Side-chain changes in a minibinder against YqfC

The starting design is a 63-residue minibinder modelled against the sporulation protein YqfC from Amphibacillus. Its second and third strands pair with target strands through backbone hydrogen bonds, while its helix lies across the target's sheet. Nothing here is measured in a lab: the structures and the effect of every change are computed predictions.

Target: MRKLRSIFDKMKKTNASMLITSHLELPRITMIGDIHVYIENHHGIVRFTSTEIVLNISNGQLVIKGRGLVIKMLLTAEMLVEGKITSLEMNHRTDKNGVES

Starting design: PIEFRARRSVEPGIRITTYDLIRGGGTLTIKPPKNPLSPEQREQAKVILARAIREHRAERAAA

This is the structural model for those sequences.
Amino acid sequence: MRKLRSIFDKMKKTNASMLITSHLELPRITMIGDIHVYIENHHGIVRFTSTEIVLNISNGQLVIKGRGLVIKMLLTAEMLVEGKITSLEMNHRTDKNGVES
Amino acid sequence: PIEFRARRSVEPGIRITTYDLIRGGGTLTIKPPKNPLSPEQREQAKVILARAIREHRAERAAA
Repeated sequence: MRKLRSIFDKMKKTNASMLITSHLELPRITMIGDIHVYIENHHGIVRFTSTEIVLNISNGQLVIKGRGLVIKMLLTAEMLVEGKITSLEMNHRTDKNGVES
Repeated sequence: PIEFRARRSVEPGIRITTYDLIRGGGTLTIKPPKNPLSPEQREQAKVILARAIREHRAERAAA
């Protein structure tokens, strides 16, 4: 009962926006050389250190590893990481199905 | 298998790759090129970055 209403409210706001601009739901990552990573459509930060940044994305996580990492910009749907980037790892789950109890 | 689209922009000595995740599961690891950028290339990278930010914000404003 209560869980359905709360979940529906969150999905309504997100889904309505996604239904109109569905390409904005999926993450887009632009890597320029080894010093800039621009992330579009992230779902928030999980962890941030000078050697590792972990982000939530749709159905997964993005892990940025490097040295001297800083977040130059962090907004609702965009993030700019700068530093010496050594790897970028994207973990994506195939089976979400949207089943929330 | 993980499915994504990689687009690579052309510029002298600067590798720019845009990854659009489409669907699929798994792990993708991307390693940037190790070549240091010259001062000129770093200035060009700023221009490219500014363009990407403007495009993103324009897309969201149009939504």

Each round changes the reference, meaning the best design so far, beginning with the starting design.

Problem: Does the G26Y and R57H variant gain or lose predicted affinity compared with the reference?

Solution: It loses predicted affinity and is set aside. In the reference, the binder's loop residue Gly26 shares a backbone hydrogen bond with target His92, and its helix residue Arg57 forms a salt bridge with target Glu78. The variant cannot be placed reliably, so its contacts are unknown. Tyrosine may crowd the loop, or the shorter, mostly neutral histidine may forfeit the bridge.

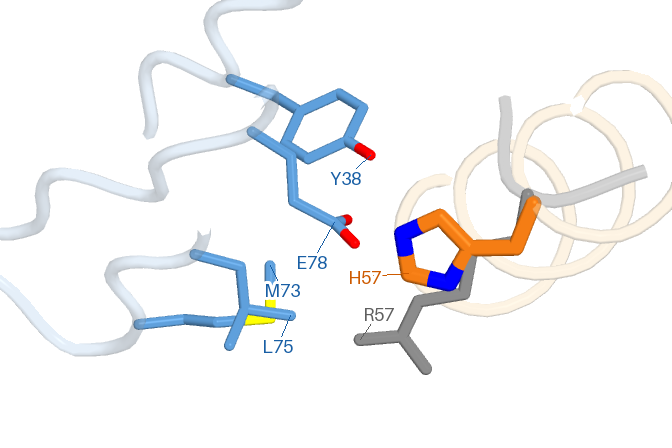
R57H near target Tyr38, Met73, Leu75 and Glu78, with the variant laid onto the earlier pose, the old side chain gray, the new one orange and target residues blue. Each close-up shows one of several predicted models, with close polar atoms joined by dashes; only those that persist from model to model count as bonds in the text.

Problem: How does A52D fare against the target?

Solution: It is predicted to fare about equally, so the reference stays. Ala52 on the binder's helix has no steady contact, and aspartate only grazes target Thr30, apparently adding little.

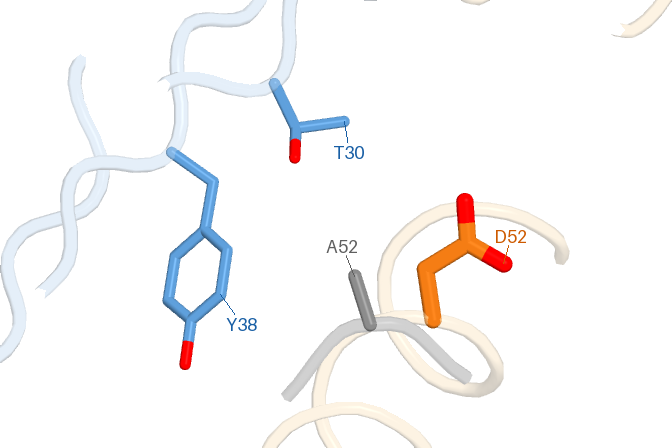
A52D beside target Thr30 and Tyr38.

Problem: What do G24Y and L37M do to the strength of the complex?

Solution: Nothing notable is predicted, and neither is kept. In the binder's loops, Tyr24 trades glycine's backbone hydrogen bond to target His92 for packing against target Asn59. Met37 retains leucine's contact with target Ile35 and also reaches target Gly33. Gains and losses may cancel.

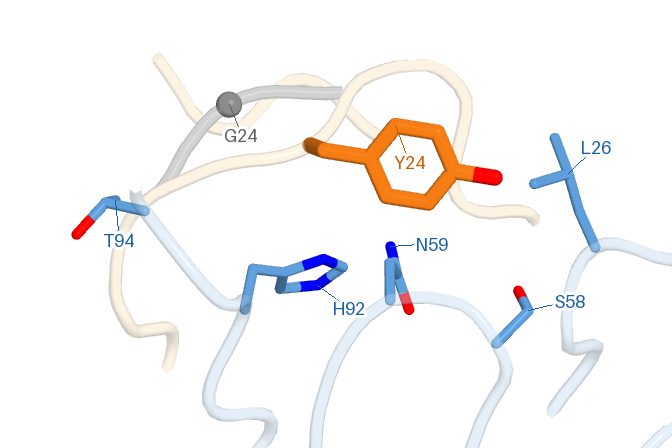
G24Y among target Leu26, Asn59 and His92.

Problem: Is I53R tolerated without loss of predicted affinity?

Solution: Yes, and predicted affinity even improves, making this the reference. On the binder's helix, Arg53 rests against target Tyr38 and Met73 as isoleucine does, and adds a salt bridge with target Glu78. Its long stem seems to preserve the packing while its charged tip reaches the acid.

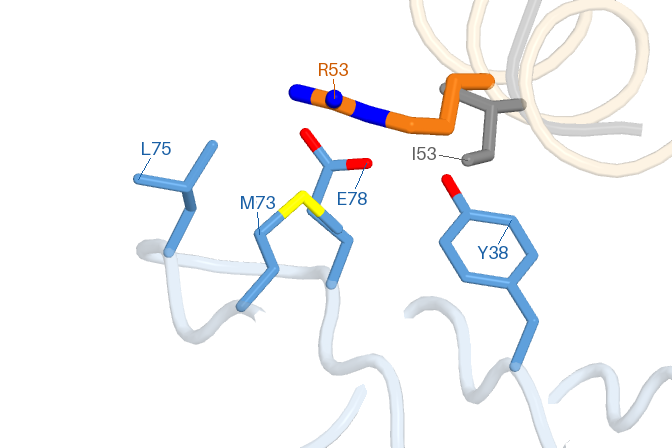
I53R with target Tyr38, Met73, Leu75 and Glu78.

Problem: How does the L21Y and P32I variant stack up against the reference?

Solution: It is ahead on predicted binding, and both changes carry forward. The binder's loop residue Pro32 touches target Met31, Asp34 and Ile85. Isoleucine extends this patch to target Thr86, Ser87 and Leu88 and makes a backbone hydrogen bond with Thr86, plausibly because it has the amide hydrogen that proline lacks. On the binder's second strand, Tyr21 keeps leucine's contacts with target Leu26 and His92 but here loses Pro27 and Met90. The round does not separate the two effects.

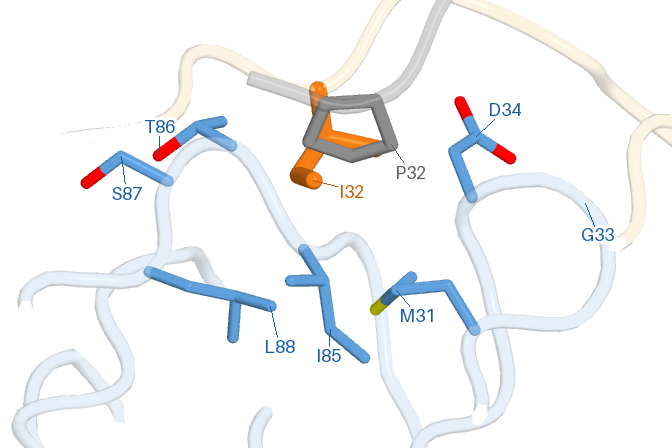
P32I among target Met31, Asp34 and Ile85 through Leu88.

Problem: Does A52V gain or lose predicted affinity?

Solution: It gains predicted affinity and joins the reference. The binder's Ala52 by now touches target Tyr38, and valine reaches both Tyr38 and target Thr30. A somewhat larger nonpolar group probably fills this space in a way that charged aspartate does not. Farther along the helix, binder Arg60 gains a salt bridge with target Glu40.

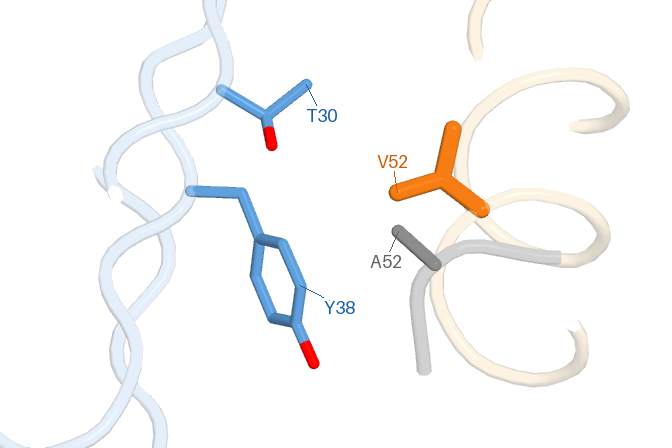
A52V beside target Thr30 and Tyr38.

Problem: How does the F4A and R42V variant fare?

Solution: About equally in the prediction, so neither change is kept. On the binder's first strand, alanine gives up the contact of Phe4 with target Met90. On its helix, Val42 settles against target Ile35, which arginine only brushes. One hydrophobic contact may offset the other, or both may matter little.

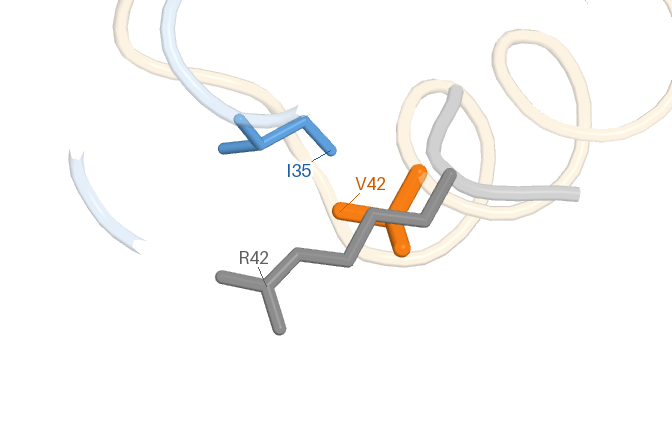
R42V next to target Ile35.

Problem: What does L37R do to the strength of the complex?

Solution: It weakens the modelled complex and is dropped. The binder's loop residue Leu37 leans on target Ile35, whereas arginine finds no lasting partner. Since methionine keeps that contact in a variant that holds level, this spot appears to prefer a nonpolar side chain.

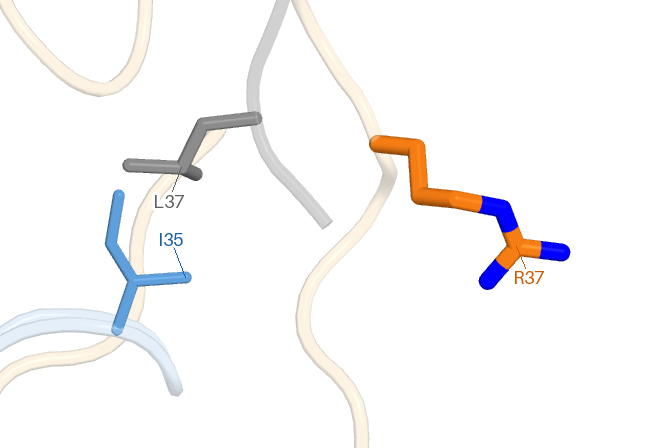
L37R next to target Ile35.

Problem: Is L49P tolerated without loss of predicted affinity?

Solution: Yes, predicted affinity is about unchanged, and the reference stays. The binder's Leu49 sits against target Ile32, Tyr38 and Leu80, and proline exchanges Tyr38 for target His36 while keeping the others. Proline usually strains a helix, so the tolerance is surprising, though the retained packing may help.

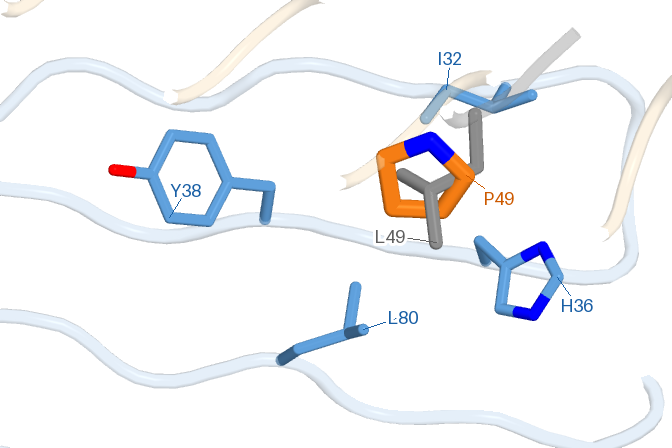
L49P among target Ile32, His36, Tyr38 and Leu80.

Problem: Where does G26A stand relative to the reference?

Solution: It falls behind on predicted binding, so glycine stays. The binder's Ala26 loses the backbone hydrogen bond with target His92 and only skims that residue and target Met90. Together with the earlier variant carrying G26Y, this suggests that the loop needs glycine's small size or backbone freedom.

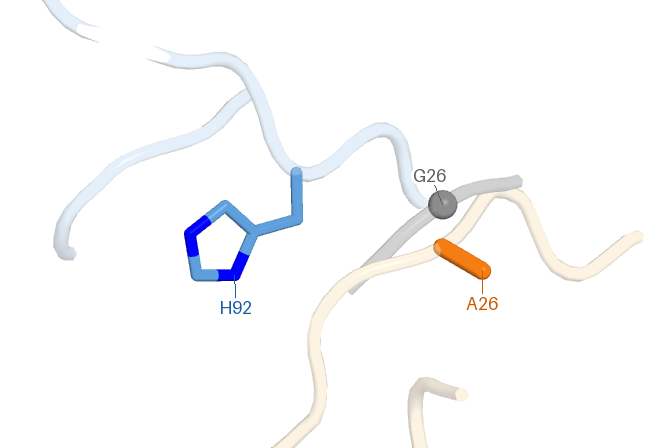
G26A beside target His92.

Problem: Does N35Y raise or lower predicted affinity?

Solution: It lowers predicted affinity and is not kept. In this binder loop, both asparagine and tyrosine lie against target Gly33 and Asp34 and make a backbone hydrogen bond to Asp34, so local contacts do not explain the result. The cost may be indirect, as binder Ile48 loses touch with target Ile32, and binder Val52 with target Thr30.

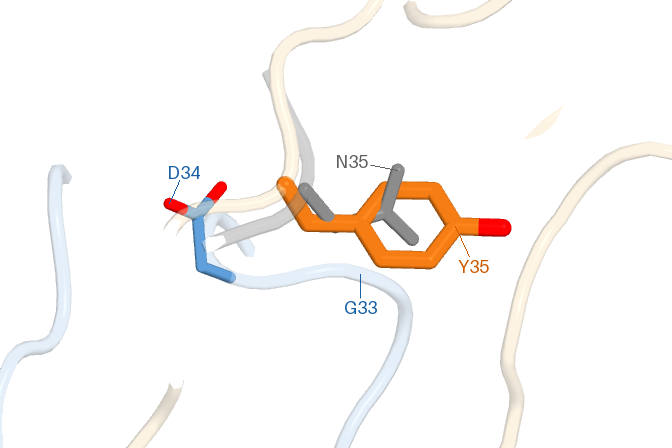
N35Y near target Gly33 and Asp34, with the old binder laid onto the new pose.

Problem: How does R53N fare compared with the reference?

Solution: It is predicted to fare worse, and arginine remains. The binder's Asn53 hydrogen-bonds to target Tyr38 but gives up the packing against target Tyr38 and Met73 and the salt bridge with target Glu78. A short, neutral, polar side chain seems unable to do either job.

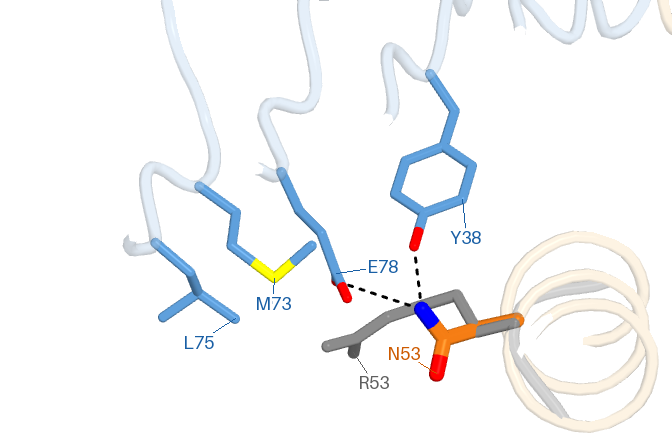
R53N with target Tyr38, Met73, Leu75 and Glu78.

Problem: What do R7N and I32L do to the strength of the complex?

Solution: They are predicted to weaken it, and both are discarded. Replacing Arg7 on the binder's first strand removes a positive charge near target Arg28, which in principle eases repulsion, but asparagine makes no steady contact. Binder Leu32 keeps the backbone bond with target Thr86 yet loses isoleucine's packing against target Asp34, Ser87 and Leu88. Isoleucine's branching may fit better, although neither change is tested alone.

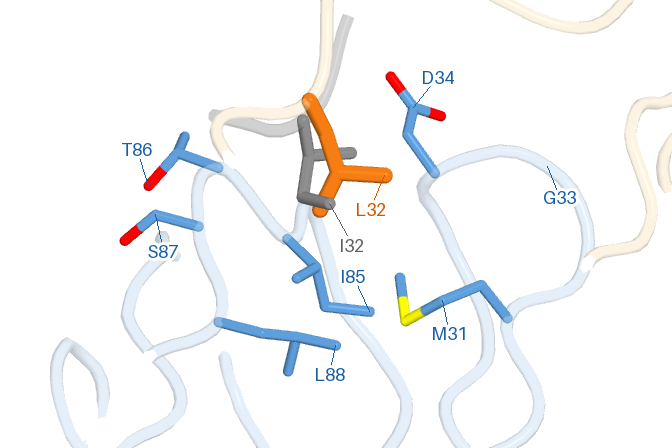
I32L among target Met31, Asp34 and Ile85 through Leu88.

Problem: Are I14L and T17I tolerated without loss of predicted affinity?

Solution: No, predicted affinity is lost, and the reference stands. On the binder's second strand, Leu14 rests on target Ile32, which isoleucine scarcely reaches. Binder Ile17 keeps threonine's backbone bond with target Met31 and adds packing there. These gains do not explain the decline, though contacts lapse elsewhere, including binder Tyr19 with target Leu88 and binder Ile48 with target Ile32.

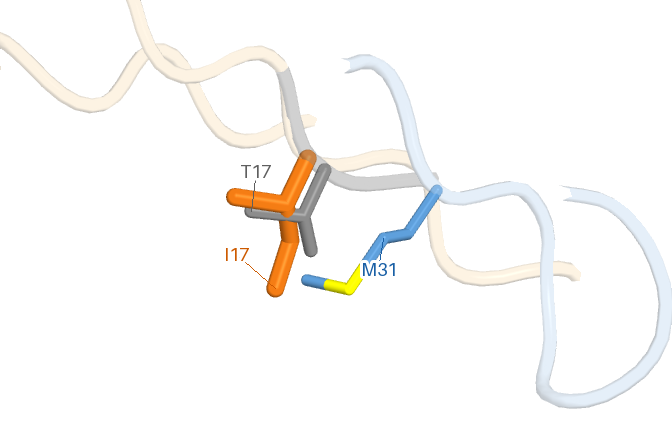
T17I beside target Met31.

Problem: How does the F4L and A63Q variant stack up against the reference?

Solution: It comes out ahead on predicted binding and becomes the reference. The binder's Leu4 meets target Met90 as phenylalanine does, and its last residue has no steady contact as either alanine or glutamine. Binder Gly24 regains its backbone hydrogen bond to target His92, but the contacts give no clear reason to credit either change.

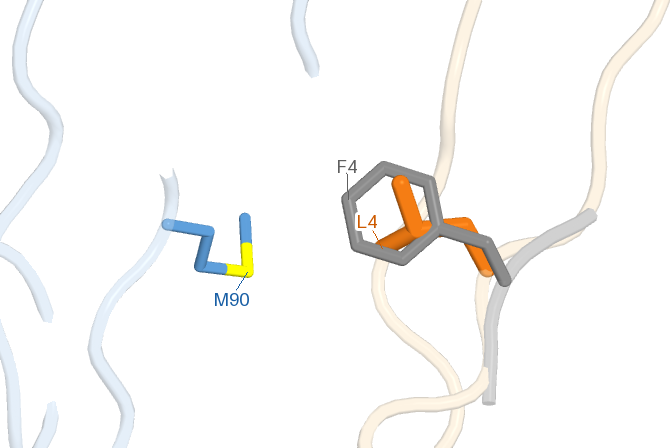
F4L next to target Met90.

Problem: Does the Y21Q and R53I variant gain or lose predicted affinity?

Solution: Neither; predicted affinity is roughly conserved, and the reference is retained. The binder's Tyr21 by now lies against target Leu26, Pro27, Met90 and His92, with hydrogen bonds to Pro27 and His92, and glutamine holds none of these. Binder Ile53 keeps target Tyr38 but loses Met73 and Glu78. New packing by binder Tyr19 on target Ile29 and Leu88, and by binder Ile22 on target Met90, may compensate.

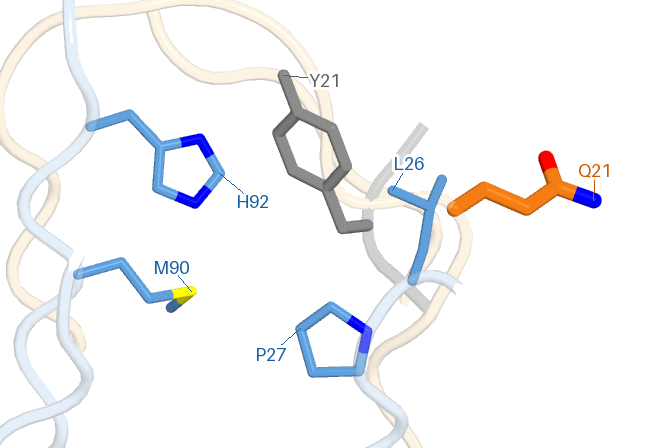
Y21Q among target Leu26, Pro27, Met90 and His92.

The best design overall carries F4L, L21Y, P32I, A52V, I53R and A63Q. It ranks far above the start, and its interface is predicted with confidence.

Final design: PIELRARRSVEPGIRITTYDYIRGGGTLTIKIPKNPLSPEQREQAKVILARVRREHRAERAAQ

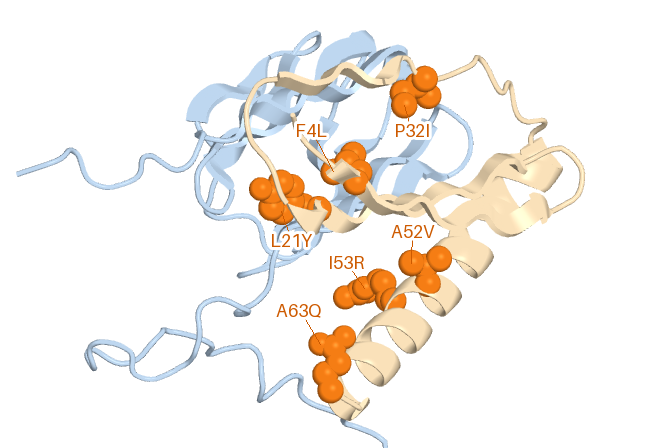
The whole final complex, with the target pale blue, the binder pale orange and side chains that differ from the start as orange spheres.

The predictions favor a binder that pairs its backbone with two stretches of the target, Pro27 to Gly33 and Thr86 to His92. Binder positions 15, 17, 19 and 21 follow the first, and 26, 28, 30 and 32 the second. In the binder's loops, the preferred residues are glycine at 26, asparagine over tyrosine at 35, and a nonpolar side chain at 37. Binder Ile32, Tyr21 and Leu4 also belong to favored designs, though the evidence comes from paired changes, and variants lacking Tyr21 or a large residue at 4 can hold level.

On the binder's helix, the predictions favor valine at 52 against target Thr30 and Tyr38, and arginine at 53, which combines packing with a positive charge for target Glu78. They argue against enlarging the binder's Gly26, putting tyrosine at 35 or arginine at 37, shortening Arg53 to asparagine, and pairing R7N with I32L or I14L with T17I.